# Exploring a nanobody interface with a sulfur carrier protein

The target is the sulfur carrier protein of Sulfobacillus thermosulfidooxidans.

Target sequence: MRLIINGEPRDLPNVRTVKEMLDVLGVDHQTVAVMVNGEIIGRTDFDQAQVQESHTVEIVRFVGGG

Starting nanobody, numbered sequentially along the chain: EVQLVESGGGLVQPGGSLRLSCAASGRVDEIFADGWFRQAPGQEREFVALIARSGSSTDYSDSAKGRFTISRDNAKNTVYLQMNSLKPEDTGVYFCAAMRALTGRTNYWGQGTQVTVSS

Modelled complex:
Amino acid sequence: MRLIINGEPRDLPNVRTVKEMLDVLGVDHQTVAVMVNGEIIGRTDFDQAQVQESHTVEIVRFVGGG
Amino acid sequence: EVQLVESGGGLVQPGGSLRLSCAASGRVDEIFADGWFRQAPGQEREFVALIARSGSSTDYSDSAKGRFTISRDNAKNTVYLQMNSLKPEDTGVYFCAAMRALTGRTNYWGQGTQVTVSS
Repeated sequence: MRLIINGEPRDLPNVRTVKEMLDVLGVDHQTVAVMVNGEIIGRTDFDQAQVQESHTVEIVRFVGGG
Repeated sequence: EVQLVESGGGLVQPGGSLRLSCAASGRVDEIFADGWFRQAPGQEREFVALIARSGSSTDYSDSAKGRFTISRDNAKNTVYLQMNSLKPEDTGVYFCAAMRALTGRTNYWGQGTQVTVSS
């Protein structure tokens, strides 16, 4: 699956959900905010919210929250 | 450049309410979301609430759910945090942030407003 993550294209195999995407990227989901195509994905929805081919994803890390 | 000015902080009794405001000025066309964060003394800055620029999508921390409401007035470029049922553990400096759509860039931050919940 190809995603545009923080402005850069990434090819992530076997990723279907936001949680799986964050796991592959090595990002602790409790330390970030995630938007998919301009919509905020709630933290309780990370394991259910899906990403699709060519979706744009913004991941923002909290200062000191890392 | 975006400038953020917080207001509405203060001293309040447990169980009380406060409404924080964050007025944005400058070039706001780069912002995709706005948020509130807080920092207690000796602690890391923590997420409280986030709202999409459209106003149609929000997210809250577990400690904020059910007590706090984030909203925005797009005509005034102002984001609000209504805080109800305040507890001593809500004490801290509350910062608003304006989040850019581009990766790797620093978010815009205000200077913070102090909230103190104490009897």

All structures and binding outcomes here are computed predictions, not measurements.

## 1. F32L and A101P

The first design combines F32L in the nanobody's CDR1 with A101P in CDR3. F32 rests against target M35 and E58, while A101 only grazes E58. Predicted binding is essentially unchanged, so the starting sequence remains the current lead. Leucine keeps the same partners, and proline just brushes target N6 and E58. Apparently this packing does not require an aromatic ring at 32.

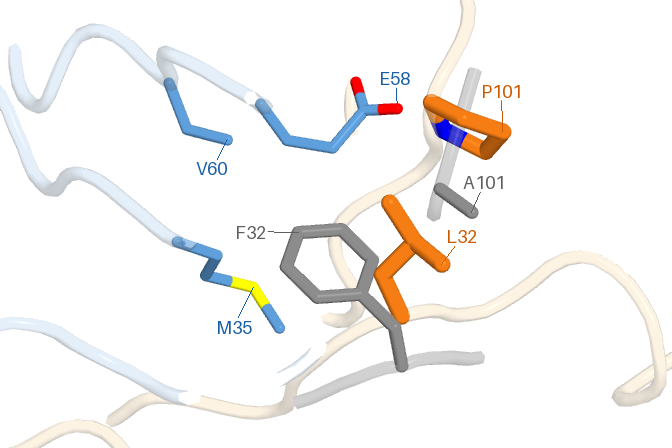
F32L and A101P near target M35, E58 and V60, with old side chains gray, new ones orange and target residues blue. Dashes in these pictures mark polar contacts in a single prediction; the text follows the consensus of the predictions, so the two can differ.

## 2. L50Y and D59N

Both replacements lie in CDR2, where L50 contacts target I40 and D59 lies against target G42. The design is predicted to bind worse and is dropped. With no reliable docking, I can only suggest that tyrosine is too bulky or that the aspartate matters.

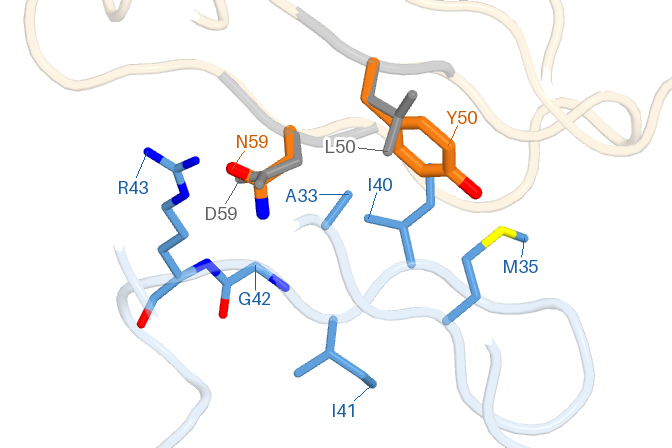
L50Y and D59N superimposed on the earlier pose, near target M35, I40, G42 and R43.

## 3. I51T and D59E

Again in CDR2, I51T changes a residue that scarcely reaches target I40, and D59E lengthens the acid beside target G42. Predicted affinity is lower, and the current lead stands. The nanobody's placement is uncertain. Keeping the charge at 59 is not enough in this pairing, though losing isoleucine could also disturb the nanobody's own core.

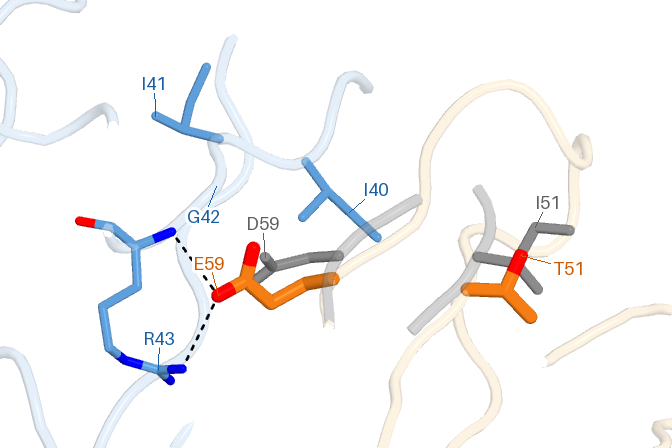
I51T and D59E beside target I40, I41, G42 and R43.

## 4. L102I and R105G

These replacements change CDR3 residues that have no consistent contact with the target. Predicted binding is stronger, and this design becomes the current lead.

The nanobody shifts. I102 settles against target V27, I59, V60 and R61, while its backbone hydrogen-bonds to the I59 backbone and to R61. The backbone of G105 also bonds to target R61. Elsewhere, binder F32, S57 and M99 gain packing with target N6, E39 and F62, respectively, while F32, F47 and D59 leave target M35, R43 and G42. Isoleucine may favor an extended backbone suited to pairing with the target strand, and removing R105 may relieve repulsion from target R61. Their contributions cannot be separated.

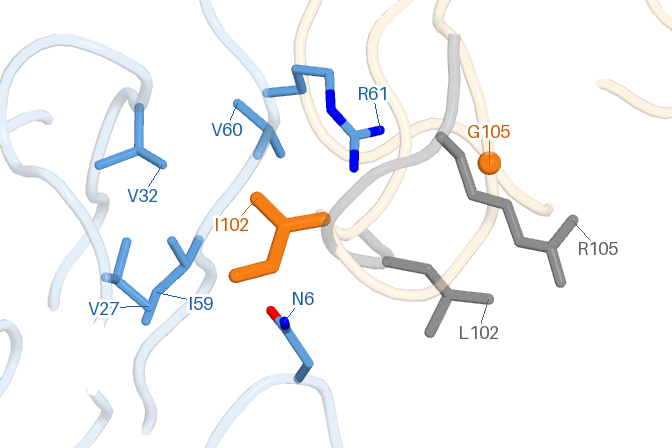
L102I and R105G near target V27, I59, V60 and R61, with the old binder superimposed on the new pose.

## 5. S57A and R100E

S57 in CDR2 lies against target E39 and I40 and hydrogen-bonds to the I40 backbone. R100 in CDR3 only skims target I59, V60 and R61. With S57A and R100E, predicted binding is far weaker, and neither is kept. No dependable pose emerges. Alanine lacks serine's hydrogen-bonding hydroxyl, and the charge reversal may unsettle CDR3.

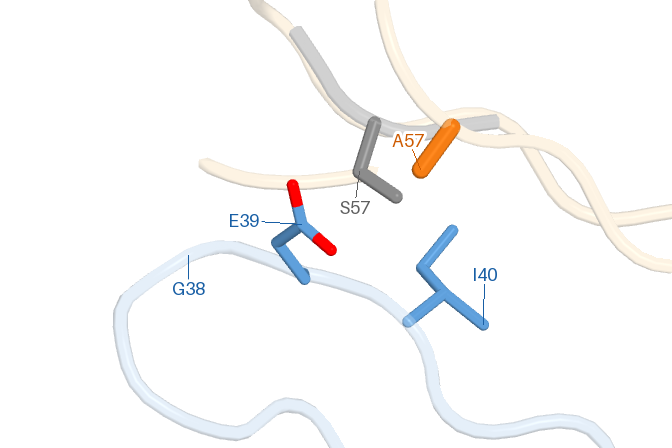
S57A beside target G38, E39 and I40.

## 6. I51Q and S57R

In CDR2, I51Q alters a marginal neighbor of target I40, while S57R replaces the serine bonded to that residue's backbone. The modelled interface deteriorates sharply, leaving the current lead in place. The complex is too uncertain to assign contacts. Arginine may not fit where serine sits so close to the target, and position 51 has again lost a hydrophobic side chain.

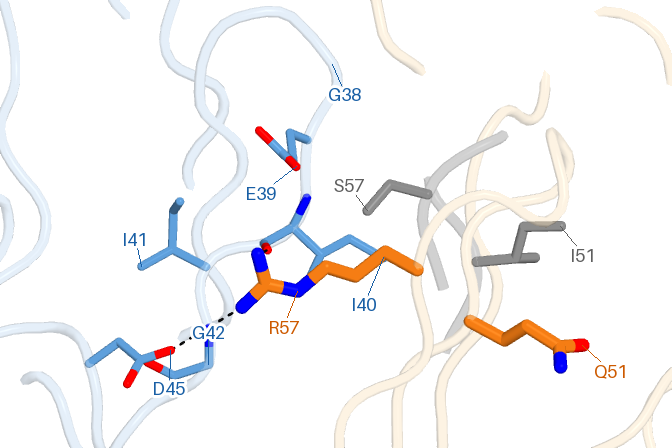
I51Q and S57R near target G38, E39, I40 and D45.

## 7. S54N and R100F

S54N changes a CDR2 serine hydrogen-bonded to target E58, and R100F puts a ring where arginine lightly touches target I59 to R61. This design is predicted to bind much worse and is set aside. It has no convincing placement. Asparagine might miss the bond to E58, or R100 might support its loop in a way the target contacts do not reveal.

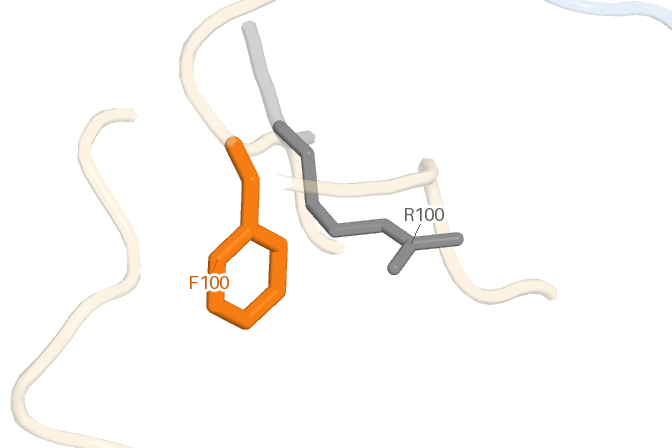
R100F, with no target residue close enough to be drawn.

## 8. S54R and A101F

S54R replaces the same hydrogen-bonding partner of target E58, while A101F enlarges a CDR3 residue now resting on target N6. Predicted affinity is higher, and both replacements enter the current lead.

R54 forms a salt bridge with target E58, and F101 lies across N6 and E58. Binder R100 gains a main-chain hydrogen bond with the backbone of target R61, while binder F32 loses packing against N6, E58 and V60. Charge pairing and the ring's broader surface could each contribute.

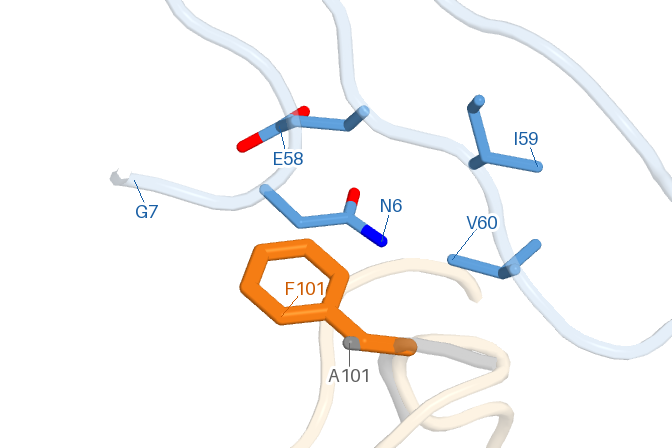
A101F beside target N6, G7, E58, I59 and V60.

## 9. F32I and D59G

F32 in CDR1 now makes only glancing contact with target M35, E58 and V60, and D59 in CDR2 leans on target I40. Together, F32I and D59G are predicted to be very harmful and are discarded. The docking is unresolved. Since leucine is tolerated at 32 in design 1, I suspect glycine loosens CDR2, although isoleucine's different branching could also be responsible.

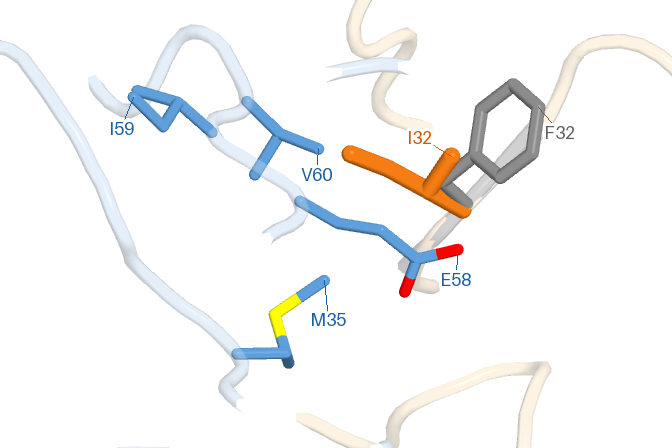
F32I overlaid on the earlier pose, near target M35, E58, I59 and V60.

## 10. I102Q and T106E

In CDR3, I102 nestles among target V27, V32, I59 and V60, with backbone bonds to I59 and R61, whereas T106 hardly meets R61. After I102Q and T106E, predicted affinity is much lower, so the current lead stays. No trustworthy arrangement is found. A polar amide probably suits this hydrophobic patch poorly, though the added acid may share the blame.

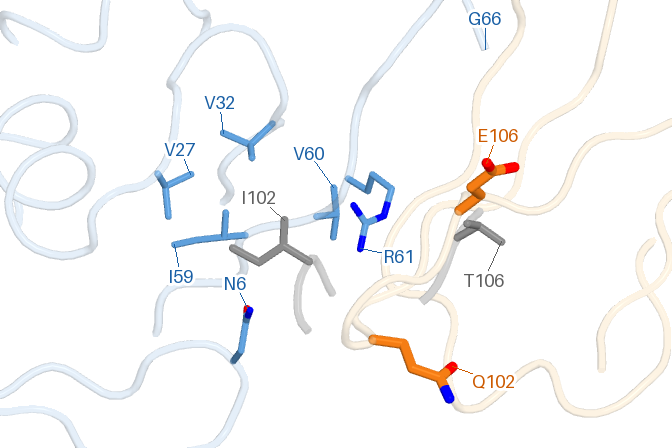
I102Q and T106E placed on the earlier pose, near target V27, V32, I59, R61 and G66.

## 11. G105P and N107E

Both CDR3 sites engage target R61: G105 through a backbone hydrogen bond, and N107 by packing and bonding to the arginine's main chain. Predicted binding is far weaker with G105P and N107E, and the pair is rejected. The binding geometry becomes unclear. Proline restricts the backbone and lacks an amide hydrogen, while glutamate's side chain cannot donate a hydrogen bond as asparagine's can. Either could disrupt the hold on R61.

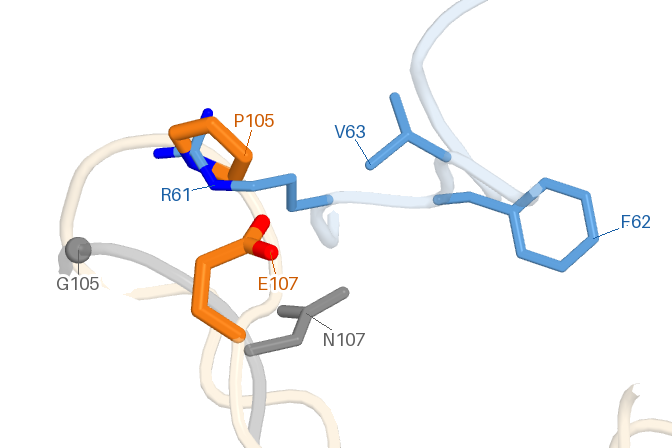
G105P and N107E overlaid on the earlier pose, beside target R61, F62 and V63.

## 12. I102Y and N107W

Here large aromatics replace I102, on the patch around target V32 and I59, and N107, bonded to the target R61 backbone. The modelled interface deteriorates severely, and neither is carried forward. There is no credible pose to inspect, but both rings could crowd places where CDR3 closely approaches the target strand.

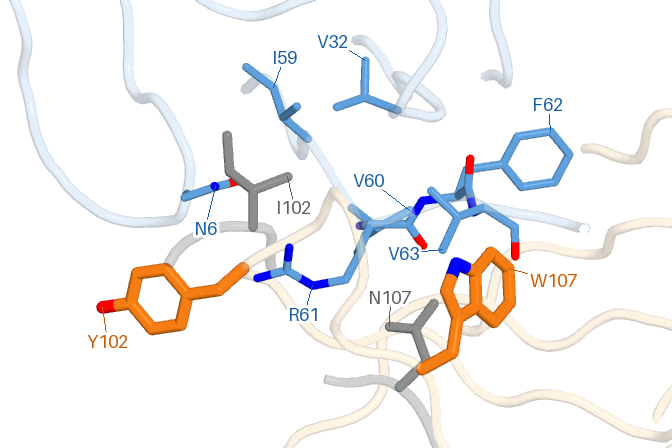
I102Y and N107W superimposed on the earlier pose, near target V32, I59, V60, R61 and F62.

## 13. R100V and F101E

R100V changes the CDR3 residue whose backbone pairs with target R61, and F101E removes the ring covering target N6 and E58. The design is predicted to bind far worse, and the current lead is retained. Its orientation is uncertain. Glutamate plausibly sacrifices packing and repels target E58, while valine may alter the loop's shape.

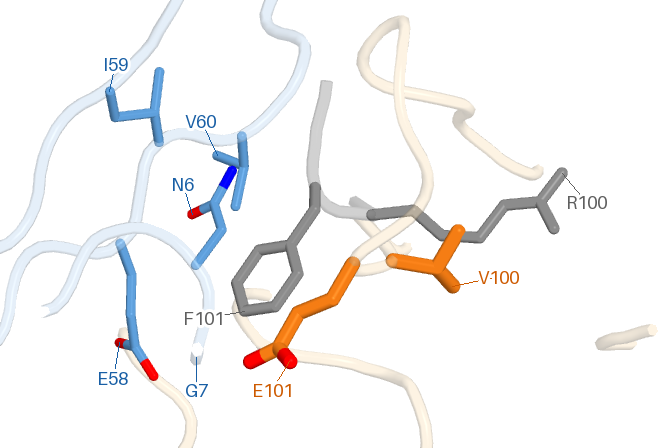
R100V and F101E placed on the earlier pose, near target N6, E58, I59 and V60.

## 14. A33I and T103D

A33 in CDR1 just reaches target M35 and V60, and T103 in CDR3 grazes target N6. The replacements A33I and T103D are together predicted to be helpful, making this the current lead.

I33 packs against target M35, I40 and V60, and D103 hydrogen-bonds to target N6. Binder L50 and S57 give up packing on I40 in this comparison. Isoleucine seems to fill hydrophobic space that alanine leaves open, while aspartate offers an acceptor to the asparagine. Either or both may explain the gain.

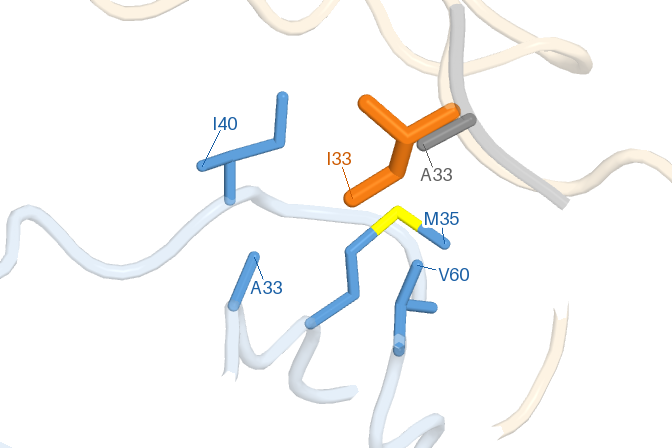
A33I beside target A33, M35, I40 and V60.

## 15. I33V and T106V

I33V trims the CDR1 side chain touching target M35, I40 and V60, and T106V removes the hydroxyl from a CDR3 residue lying against target G66. Predicted affinity is far lower, so both are dropped.

The nanobody moves: V33 keeps target M35 and I40 but loses V60, and V106 merely brushes R61. Binder R100 loses its backbone bond to target R61, M99 its packing on F62, and S57 its bond to E39. New packing of binder F47, L50 and S57 on target R43, A33 and I40 apparently cannot compensate. These small replacements seem to disturb the fit well beyond their own sites.

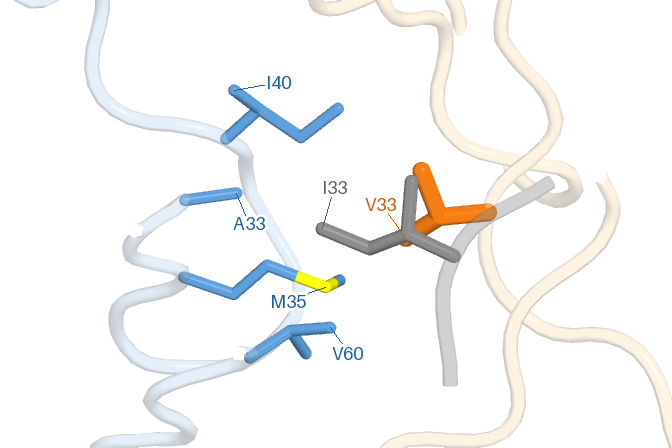
I33V beside target A33, M35, I40 and V60.

## 16. T58E and N107Y

T58E adds charge to a CDR2 position at the fringe of target I40, and N107Y replaces the CDR3 amide bonded to the target R61 backbone. Predicted binding is much weaker, and the current lead is unchanged. No well-defined complex results. Losing the compact asparagine is my preferred explanation, consistent with designs 11 and 12, although N107 is never replaced alone.

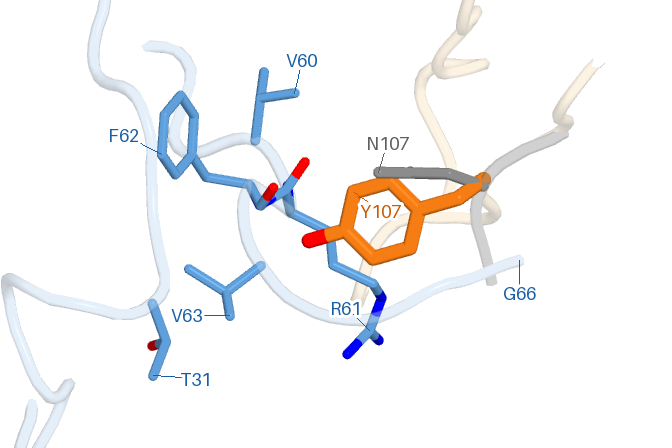
N107Y overlaid on the earlier pose, near target V60, R61, F62, V63 and G66.

## What the target wants from a binder

The best overall is design 14, which carries A33I, S54R, A101F, L102I, T103D and R105G. It is predicted to bind far better than the starting nanobody, with a confidently modelled interface.

Final sequence: EVQLVESGGGLVQPGGSLRLSCAASGRVDEIFIDGWFRQAPGQEREFVALIARRGSSTDYSDSAKGRFTISRDNAKNTVYLQMNSLKPEDTGVYFCAAMRFIDGGTNYWGQGTQVTVSS

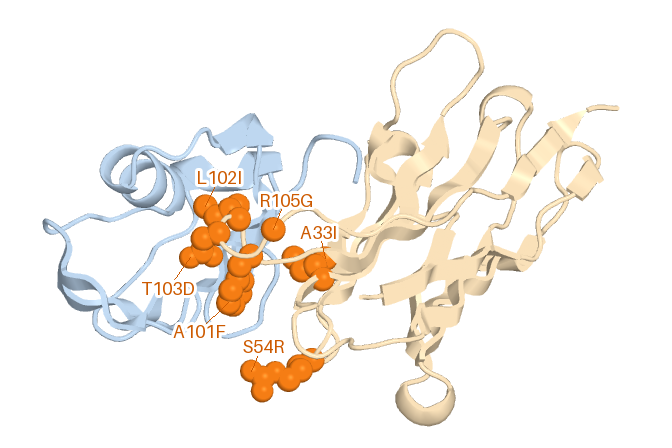
The whole final complex, with the target pale blue, the binder pale orange and side chains that differ from the start as orange spheres.

The predictions favor a CDR3 that hydrogen-bonds along the target strand at I59 and R61, using the backbones of R100, I102 and G105 and a compact amide at 107. They also favor closely fitted hydrophobic side chains: isoleucine at 102 against target V27, V32, I59 and V60, and isoleucine at 33 against M35, I40 and V60. Binder F47, L50 and M99 surround target F62, while W109 meets the tail at G64 and G65.

Around these, the models prefer phenylalanine at 101 over target N6 and E58, aspartate at 103 beside N6, and a small hydroxyl at 57 for target E39 and the I40 backbone. R54 is retained, though its salt bridge is not among the final contacts.

The predictions argue against polar or bulky residues at 102, acids or large rings at 107, an acid at 101, proline at 105, and valine at both 33 and 106. Every design replacing I51, S57, D59 or R100 is also predicted to bind worse. Because all replacements come in pairs, each single-position preference remains an inference.